A binder for Abitram, a protein from Eremoneura, must fit a surface that mixes aromatic, aliphatic and charged side chains, covering nonpolar groups without leaving polar ones stripped of water and unpaired. Here a helical minibinder of 71 residues is varied, and each mutant is compared with the working design, the best up to that point. All structures and effects are predicted, and none rests on a binding measurement.

Target sequence: MSCDSGDEDSLNQFRFEEEEQIIGQEKVHSITNYYVENFPSSIDRFFTRYYYINTKNHRIATEKNLEVYSVLFHSNRVCLIGLADCHPALNNGIESITFEIGNCNRSLNKVSGKGKKGGMILQEDSTLAIIIDKKSNLYRIPSCIRGKLIEINERLLDLNNINILGKEGDGFIAIVLPKPEHCKKIKEDLLSKQSYEQYKRVNL

Starting binder: SLDYPILRSAFGRFVYEETVYQVRELRKEGLSLRLALRKARALLEKRGYFSDEDIDQLIEAAGERVEEEES

Folding the sequences together gives this model.
């Protein structure tokens, strides 16, 4: 009664497609769920977490409402700038983000080649973007570090994607490249992950 | 490589390296390259932030790299 004598590659293809079709309906397909749930975070693999507390633009800065930003430092020096998980705009809900800052539009930034030529030069307090939350608070998002603007997160140009701002990594606002000789002091001046978690325990 | 438009962005290159890693791990578990690439594509689609064109480029680039590494 064996009917399985045909093309093994064709039969494997059909078996796999049936397996994939039931994955969203039946949770116990272990191999697929294992890889989706158990891949290590790319953040842990490629980045070191640092944090920046913005004290310059004196918004309503209480210990509960401090503007804290995430700086994900890649081993190749590139830094992803985003909102830390305690940022008040995330708690209030984000209404909009724009990269138009007066006459400057960070979304028009261009760099080229392996040397990353061109690109806007940023100071620590340079504004990358403006966020307005659902309580009408306005946040001028700082670069957090001095360096060259490499790119903004183009997914944020579509406001239907605005919920991504809460996602570590994918929700970055901009990528900034510090000079090699500045990196040691930048890391020393930023808050470590451990210090940030201590800050949250004491103040939030 | 920089031959794919998505890989001209720094973030696109990070997602590409993540995709390559995922395909390698699936290959180690015994999946064919084609099946590993289908699984990696599903992971990218779940993020919801990439166009189909971007995903096509990421998967094609990752597949070429893993295939070259195995040859």
């Amino acid at each position: 009664m064996s009917c399985d004598s045909g093309d093994e590659d064709s039969l494997n293809q059909f078996r796999f497609e049936e397996e994939e079709q039931i994955i969203g309906q039946e949770k116990v397909h272990s191999i697929t769920n294992y890889y989706v749930e158990n891949f290590p975070s790319s953040i842990d693999r490629f980045f070191t977490r640092y944090y920046y507390i913005n004290t310059k633009n004196h918004r309503i800065a209480t210990e509960k409402n401090l503007e804290v930003y995430s700086v994900l430092f890649h081993s190749n020096r590139v830094c992803l700038i985003g909102l830390a998980d305690c940022h008040p705009a995330l708690n209030n809900g984000i209404e909009s983000i724009t990269f138009e800052i007066g006459n400057c539009n960070r979304s028009l930034n261009k760099v080229s080649g392996k040397g990353k030529k061109g690109g806007m030069i940023l100071q620590e307090d340079s504004t990358l973007a403006i966020i307005i939350d659902k309580k009408s608070n306005l946040y001028r998002i700082p670069s957090c570090i001095r360096g060259k603007l490499i790119e903004i997160n183009e997914r944020l140009l579509d406001l239907n994607n605005i919920n991504i701002l809460g996602k570590e990594g994918d929700g970055f606002i901009a990528i900034v490249l510090p000079k090699p000789e500045h990196c040691k002091k930048i890391k020393e001046d930023l808050l470590s992950k451990q210090s940030y978690e201590q800050y949250k325990r004491v103040n939030l | 490589s920089l031959d794919y438009p998505i890989l001209r962005s720094a973030f696109g290159r990070f997602v590409y390296e993540e995709t390559v890693y995922q395909v390698r791990e699936l290959r180690k578990e015994g999946l064919s390259l084609r099946l590993a690439l289908r699984k990696a594509r599903a992971l990218l689609e779940k993020r919801g932030y990439f166009s189909d064109e971007d995903i096509d480029q990421l998967i094609e680039a990752a597949g070429e790299r893993v295939e070259e590494e195995e040859s």

## Arginine 47

R47Y replaces an arginine in the binder's second helix that forms a salt bridge with target Asp170. After this substitution, the binder is predicted to bind far more loosely. No reliable complex emerges, but the loss of the charge pair is a plausible cause.

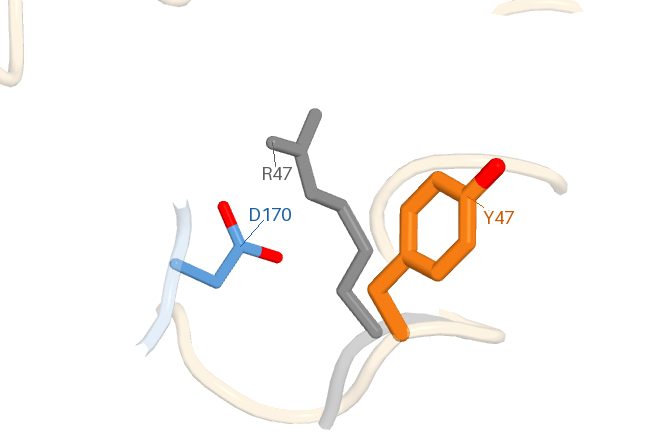
R47Y overlaid on the earlier pose, with the old side chain gray, the new one orange and target Asp170 blue. These views use one predicted model apiece and draw its polar contacts as dashes; some don't hold up in repeat predictions, and the text doesn't count them.

## Phenylalanine 11

F11I alters a first-helix residue that rests against target Asp170 and Phe172 and makes a backbone hydrogen bond to Glu151. According to the prediction, this mutant binds far worse than the working design. Its placement is uncertain; the smaller, branched isoleucine may be unable to fill the ring's space.

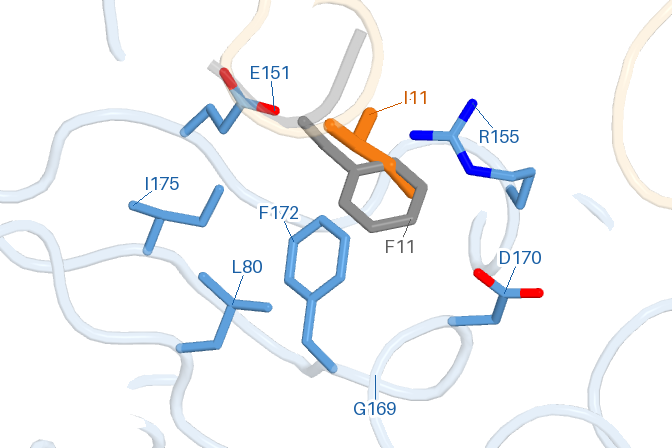
F11I overlaid on the earlier pose, near target Leu80, Glu151, Asp170 and Phe172.

## Alanine 10

A10G removes the methyl group from another residue whose backbone bonds to target Glu151. Predicted binding is greatly diminished, and no dependable pose is found. Flexible glycine may loosen the helix that positions this bond.

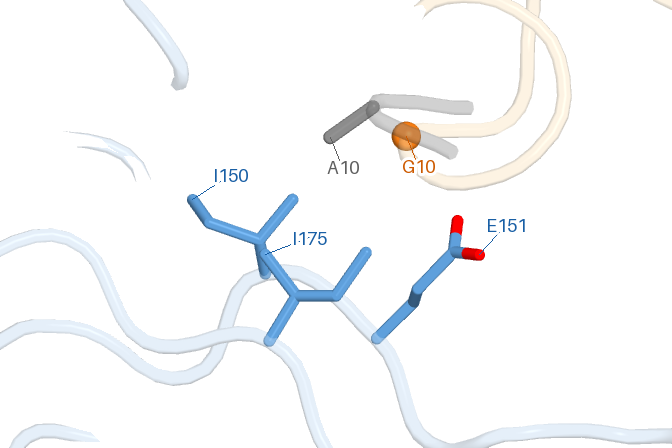
A10G beside target Ile150, Glu151 and Ile175.

## Leucine 35

L35I changes a second-helix residue with no persistent target contact. Afterwards, the binder is expected to bind about as before, and the substitution is not kept. Although the pose shifts, isoleucine also stays unengaged, which probably explains the tolerance.

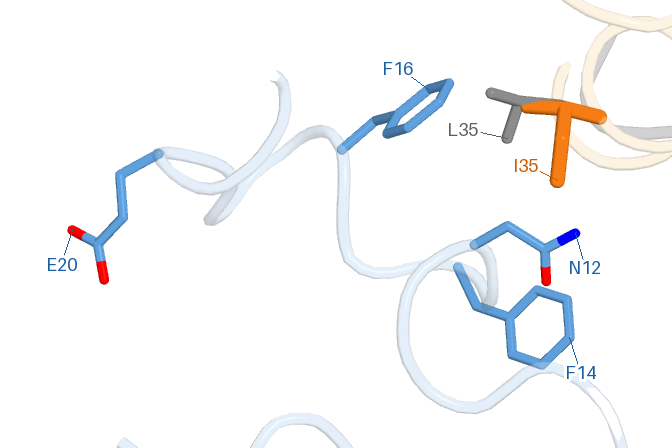
L35I with target Asn12, Phe14, Phe16 and Glu20.

## Phenylalanine 14

F14W enlarges a first-helix ring lying against target Phe47, His74, Val78 and Leu80. The mutant is predicted to bind about as well as the working design, which stays unchanged. Tryptophan hydrogen-bonds to target Ser42 and reaches Ile43 and Gly169 but leaves His74 and Val78, so gains and losses may cancel.

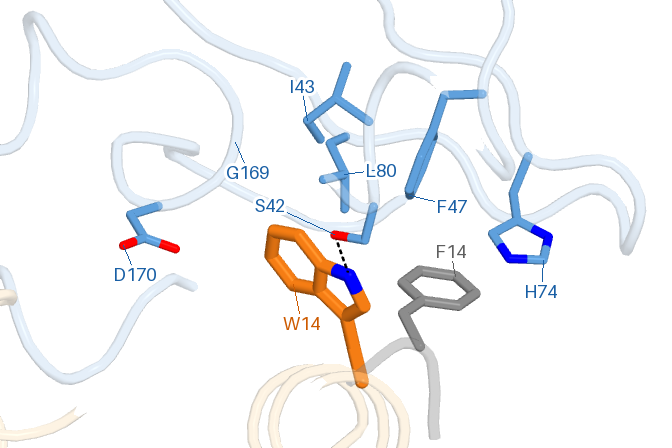
F14W among target Ser42, Ile43, Phe47, His74 and Leu80.

## Tyrosine 21

Y21W replaces a first-helix tyrosine touching target Phe39, Pro40 and Arg45. Predicted binding is enhanced, and this mutant becomes the working design. In a shifted pose, tryptophan keeps those partners and adds Ser42 and Phe46, suggesting that its broader ring covers the patch more fully.

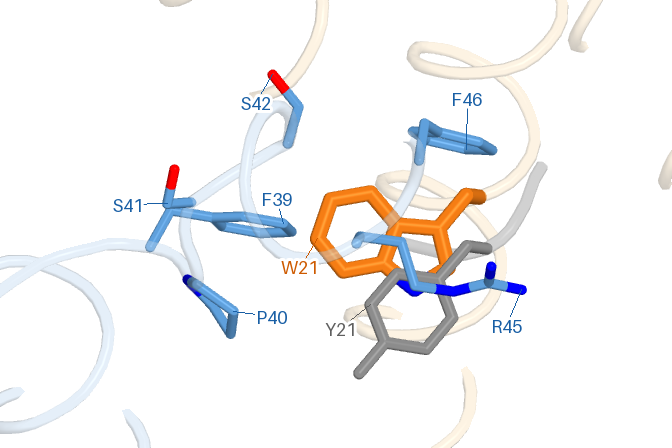
Y21W against target Phe39, Pro40, Ser42, Arg45 and Phe46.

## Phenylalanine 14 and aspartate 54

F14I+D54E changes binder Phe14, now against target His74, Val78 and Leu80, and binder Asp54, which grazes target Arg155 from the third helix. With both substitutions, the binder is predicted to bind much more tightly, and both are carried forward.

Ile14 contacts target Phe47 and His74, while Glu54, one methylene longer than aspartate, forms a salt bridge with target Arg155. As the pose adjusts, binder Gln22 replaces Glu18 in hydrogen bonding to target Ser42, and binder Tyr49 bonds to target Asn153. Better charge pairing, a better fit at position 14, or both could be responsible.

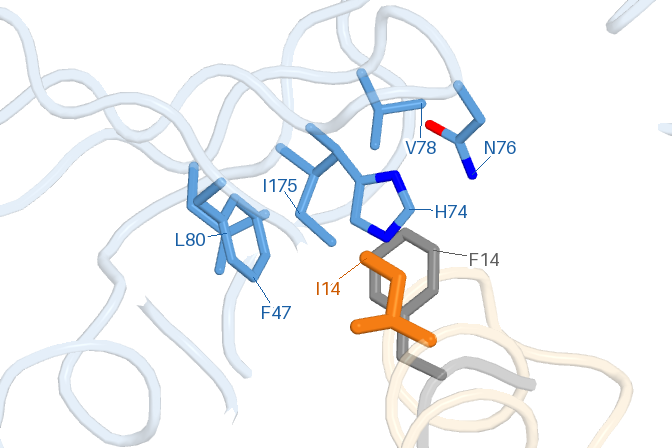
F14I among target Phe47, His74, Val78 and Leu80.

## Glutamate 25

E25F replaces a first-helix glutamate lying against target Phe39. According to the prediction, the mutant binds worse than the working design. The ring touches target Tyr35, Phe39 and Pro40, while binder Lys39 loses target Thr32 in a shifted pose. These contacts do not clearly explain the decline.

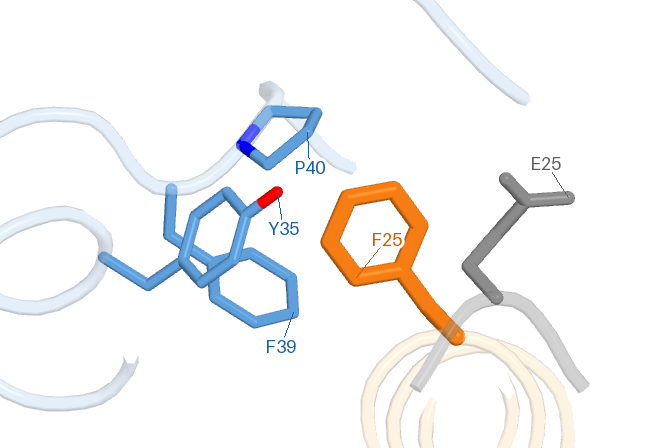
E25F beside target Tyr35, Phe39 and Pro40.

## Serine 32 and arginine 34

S32R+R34L alters a loop serine and a second-helix arginine, neither in lasting contact with the target. Computed binding is sharply diminished, with no trustworthy pose. Contacts offer no explanation, although either substitution might disturb the turn between the binder's helices.

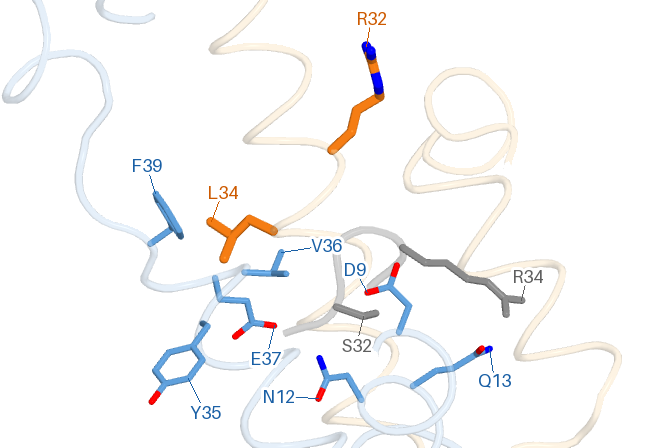
S32R+R34L overlaid on the earlier pose, with target residues including Asp9, Asn12, Tyr35 and Glu37.

## Leucine 35 to glutamate

L35E puts a charge where the binder's leucine still has no regular target partner. The resulting binder is expected to bind much as before, and leucine stays. Glutamate finds no partner either and presumably remains solvated.

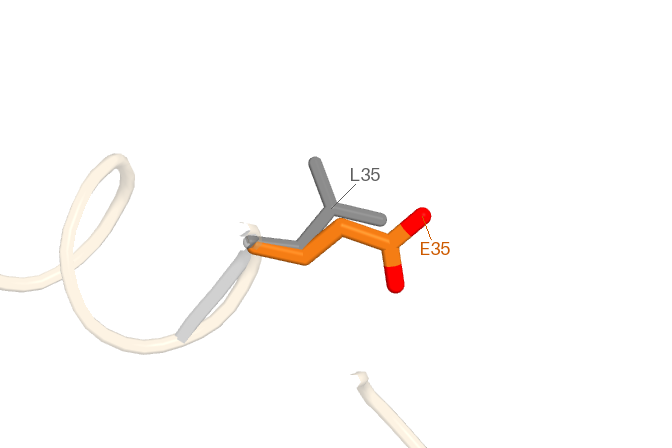
L35E with the old binder overlaid on the new pose and no target residue near enough to draw.

## Glutamate 29

E29K reverses the charge of a first-helix residue that only brushes target Tyr35. The prediction scarcely distinguishes this mutant from the working design, and it is set aside. Lysine lies against that tyrosine, but the sign of the charge appears to matter little.

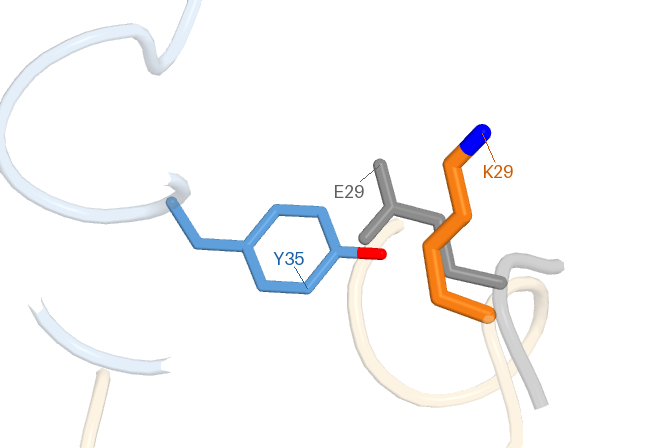
E29K beside target Tyr35.

## Phenylalanine 50

F50W enlarges a binder loop residue in marginal contact with target Arg155. Predicted binding is preserved, and phenylalanine is retained. Tryptophan meets target Arg155 and hydrogen-bonds to Asp170, but binder Tyr49 loses its bond to target Asn153, perhaps offsetting the gain.

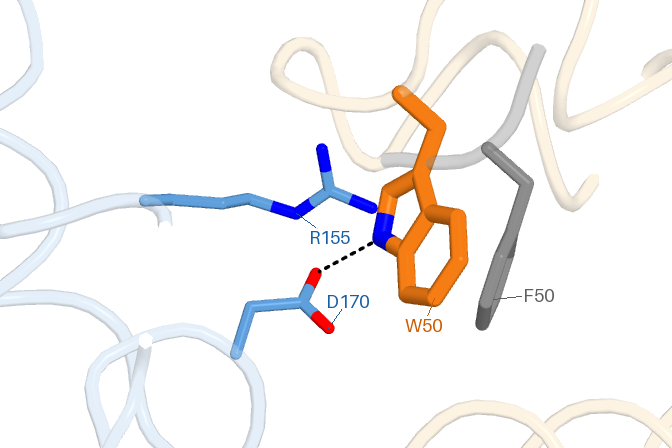
F50W with target Arg155 and Asp170.

## Lysine 39

K39V shortens a second-helix residue that touches target Thr32. After this substitution, the binder is predicted to bind more tightly, and valine joins the working design. It contacts target Thr32 and Tyr35, and a shift brings binder Leu31, Leu35 and Arg38 against target Tyr35, Ile31 and Val28, respectively. A compact nonpolar side chain may let the helices settle together.

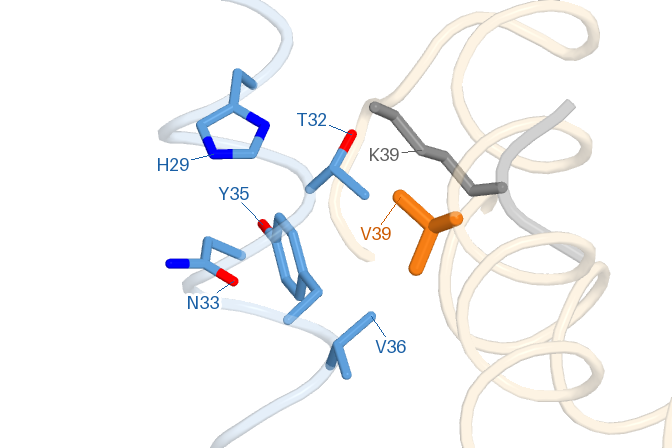
K39V near target Thr32, Tyr35 and Val36.

## Phenylalanine 11 to tyrosine

F11Y adds a hydroxyl to the binder ring now seated among target Leu80, Gly169, Asp170 and Phe172. The mutant is predicted to bind much like the working design and is not adopted. Tyrosine keeps these contacts and adds hydrogen bonds to target Asp170, which may only repay the cost of desolvating the hydroxyl.

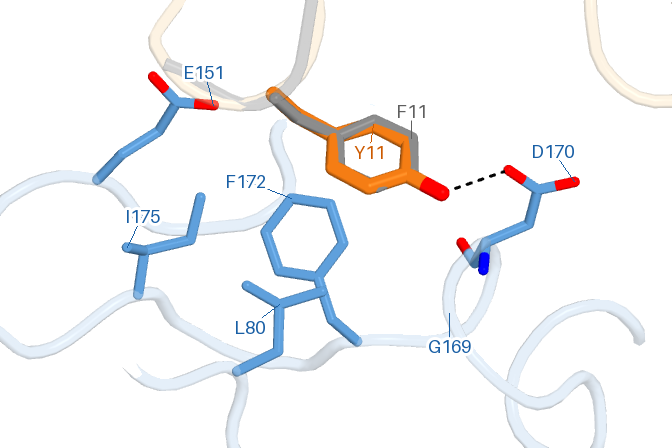
F11Y among target Leu80, Glu151, Gly169, Asp170 and Phe172.

## Leucine 35 and lysine 46

L35I+K46I changes two second-helix residues: Leu35 now touches target Ile31, and Lys46 touches target Val36 and forms a salt bridge with Glu37. Modelled binding is essentially preserved, and neither substitution is kept. Ile35 moves to target Val28 while Ile46 disengages, suggesting that the salt bridge is dispensable or its loss compensated.

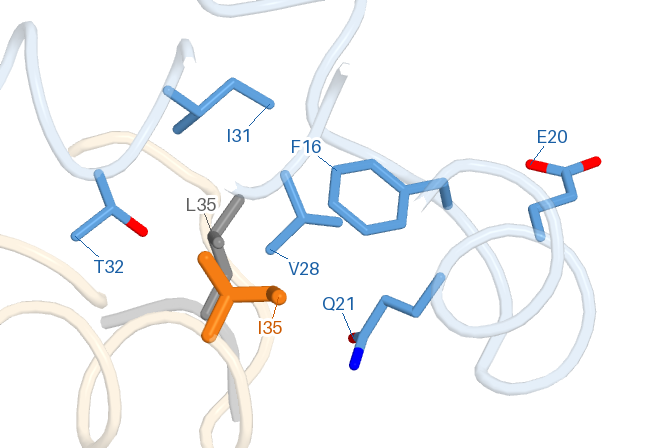
L35I near target Val28, Ile31 and Thr32.

## What Abitram wants from a binder

The best design overall carries F14I+Y21W+K39V+D54E and is predicted to bind far better than the starting binder, through a confidently modelled interface.

Final binder: SLDYPILRSAFGRIVYEETVWQVRELRKEGLSLRLALRVARALLEKRGYFSDEEIDQLIEAAGERVEEEES

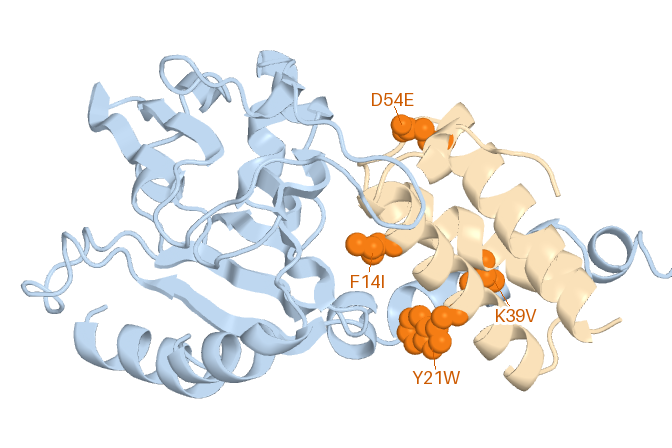
The final complex, with the target pale blue, the binder pale orange and side chains differing from the start as orange spheres.

The predictions favor a binder anchored by Ala10 and an aromatic ring at position 11, both with backbone bonds to target Glu151, and by Arg47 paired with target Asp170. They also favor a broad tryptophan at 21 over target Phe39, Pro40 and Phe46, and a compact valine at 39 against target Thr32 and Tyr35. Binder Ile14, beside target His74, and Glu54 are supported only as a pair, and the latter's salt bridge is not a steady feature of the final model.

The predictions argue against glycine at binder position 10, isoleucine at 11, phenylalanine at 25, tyrosine at 47 and the combination S32R+R34L. Positions 29, 35 and 50 tolerate the substitutions tried, and additional contacts alone do not ensure tighter predicted binding.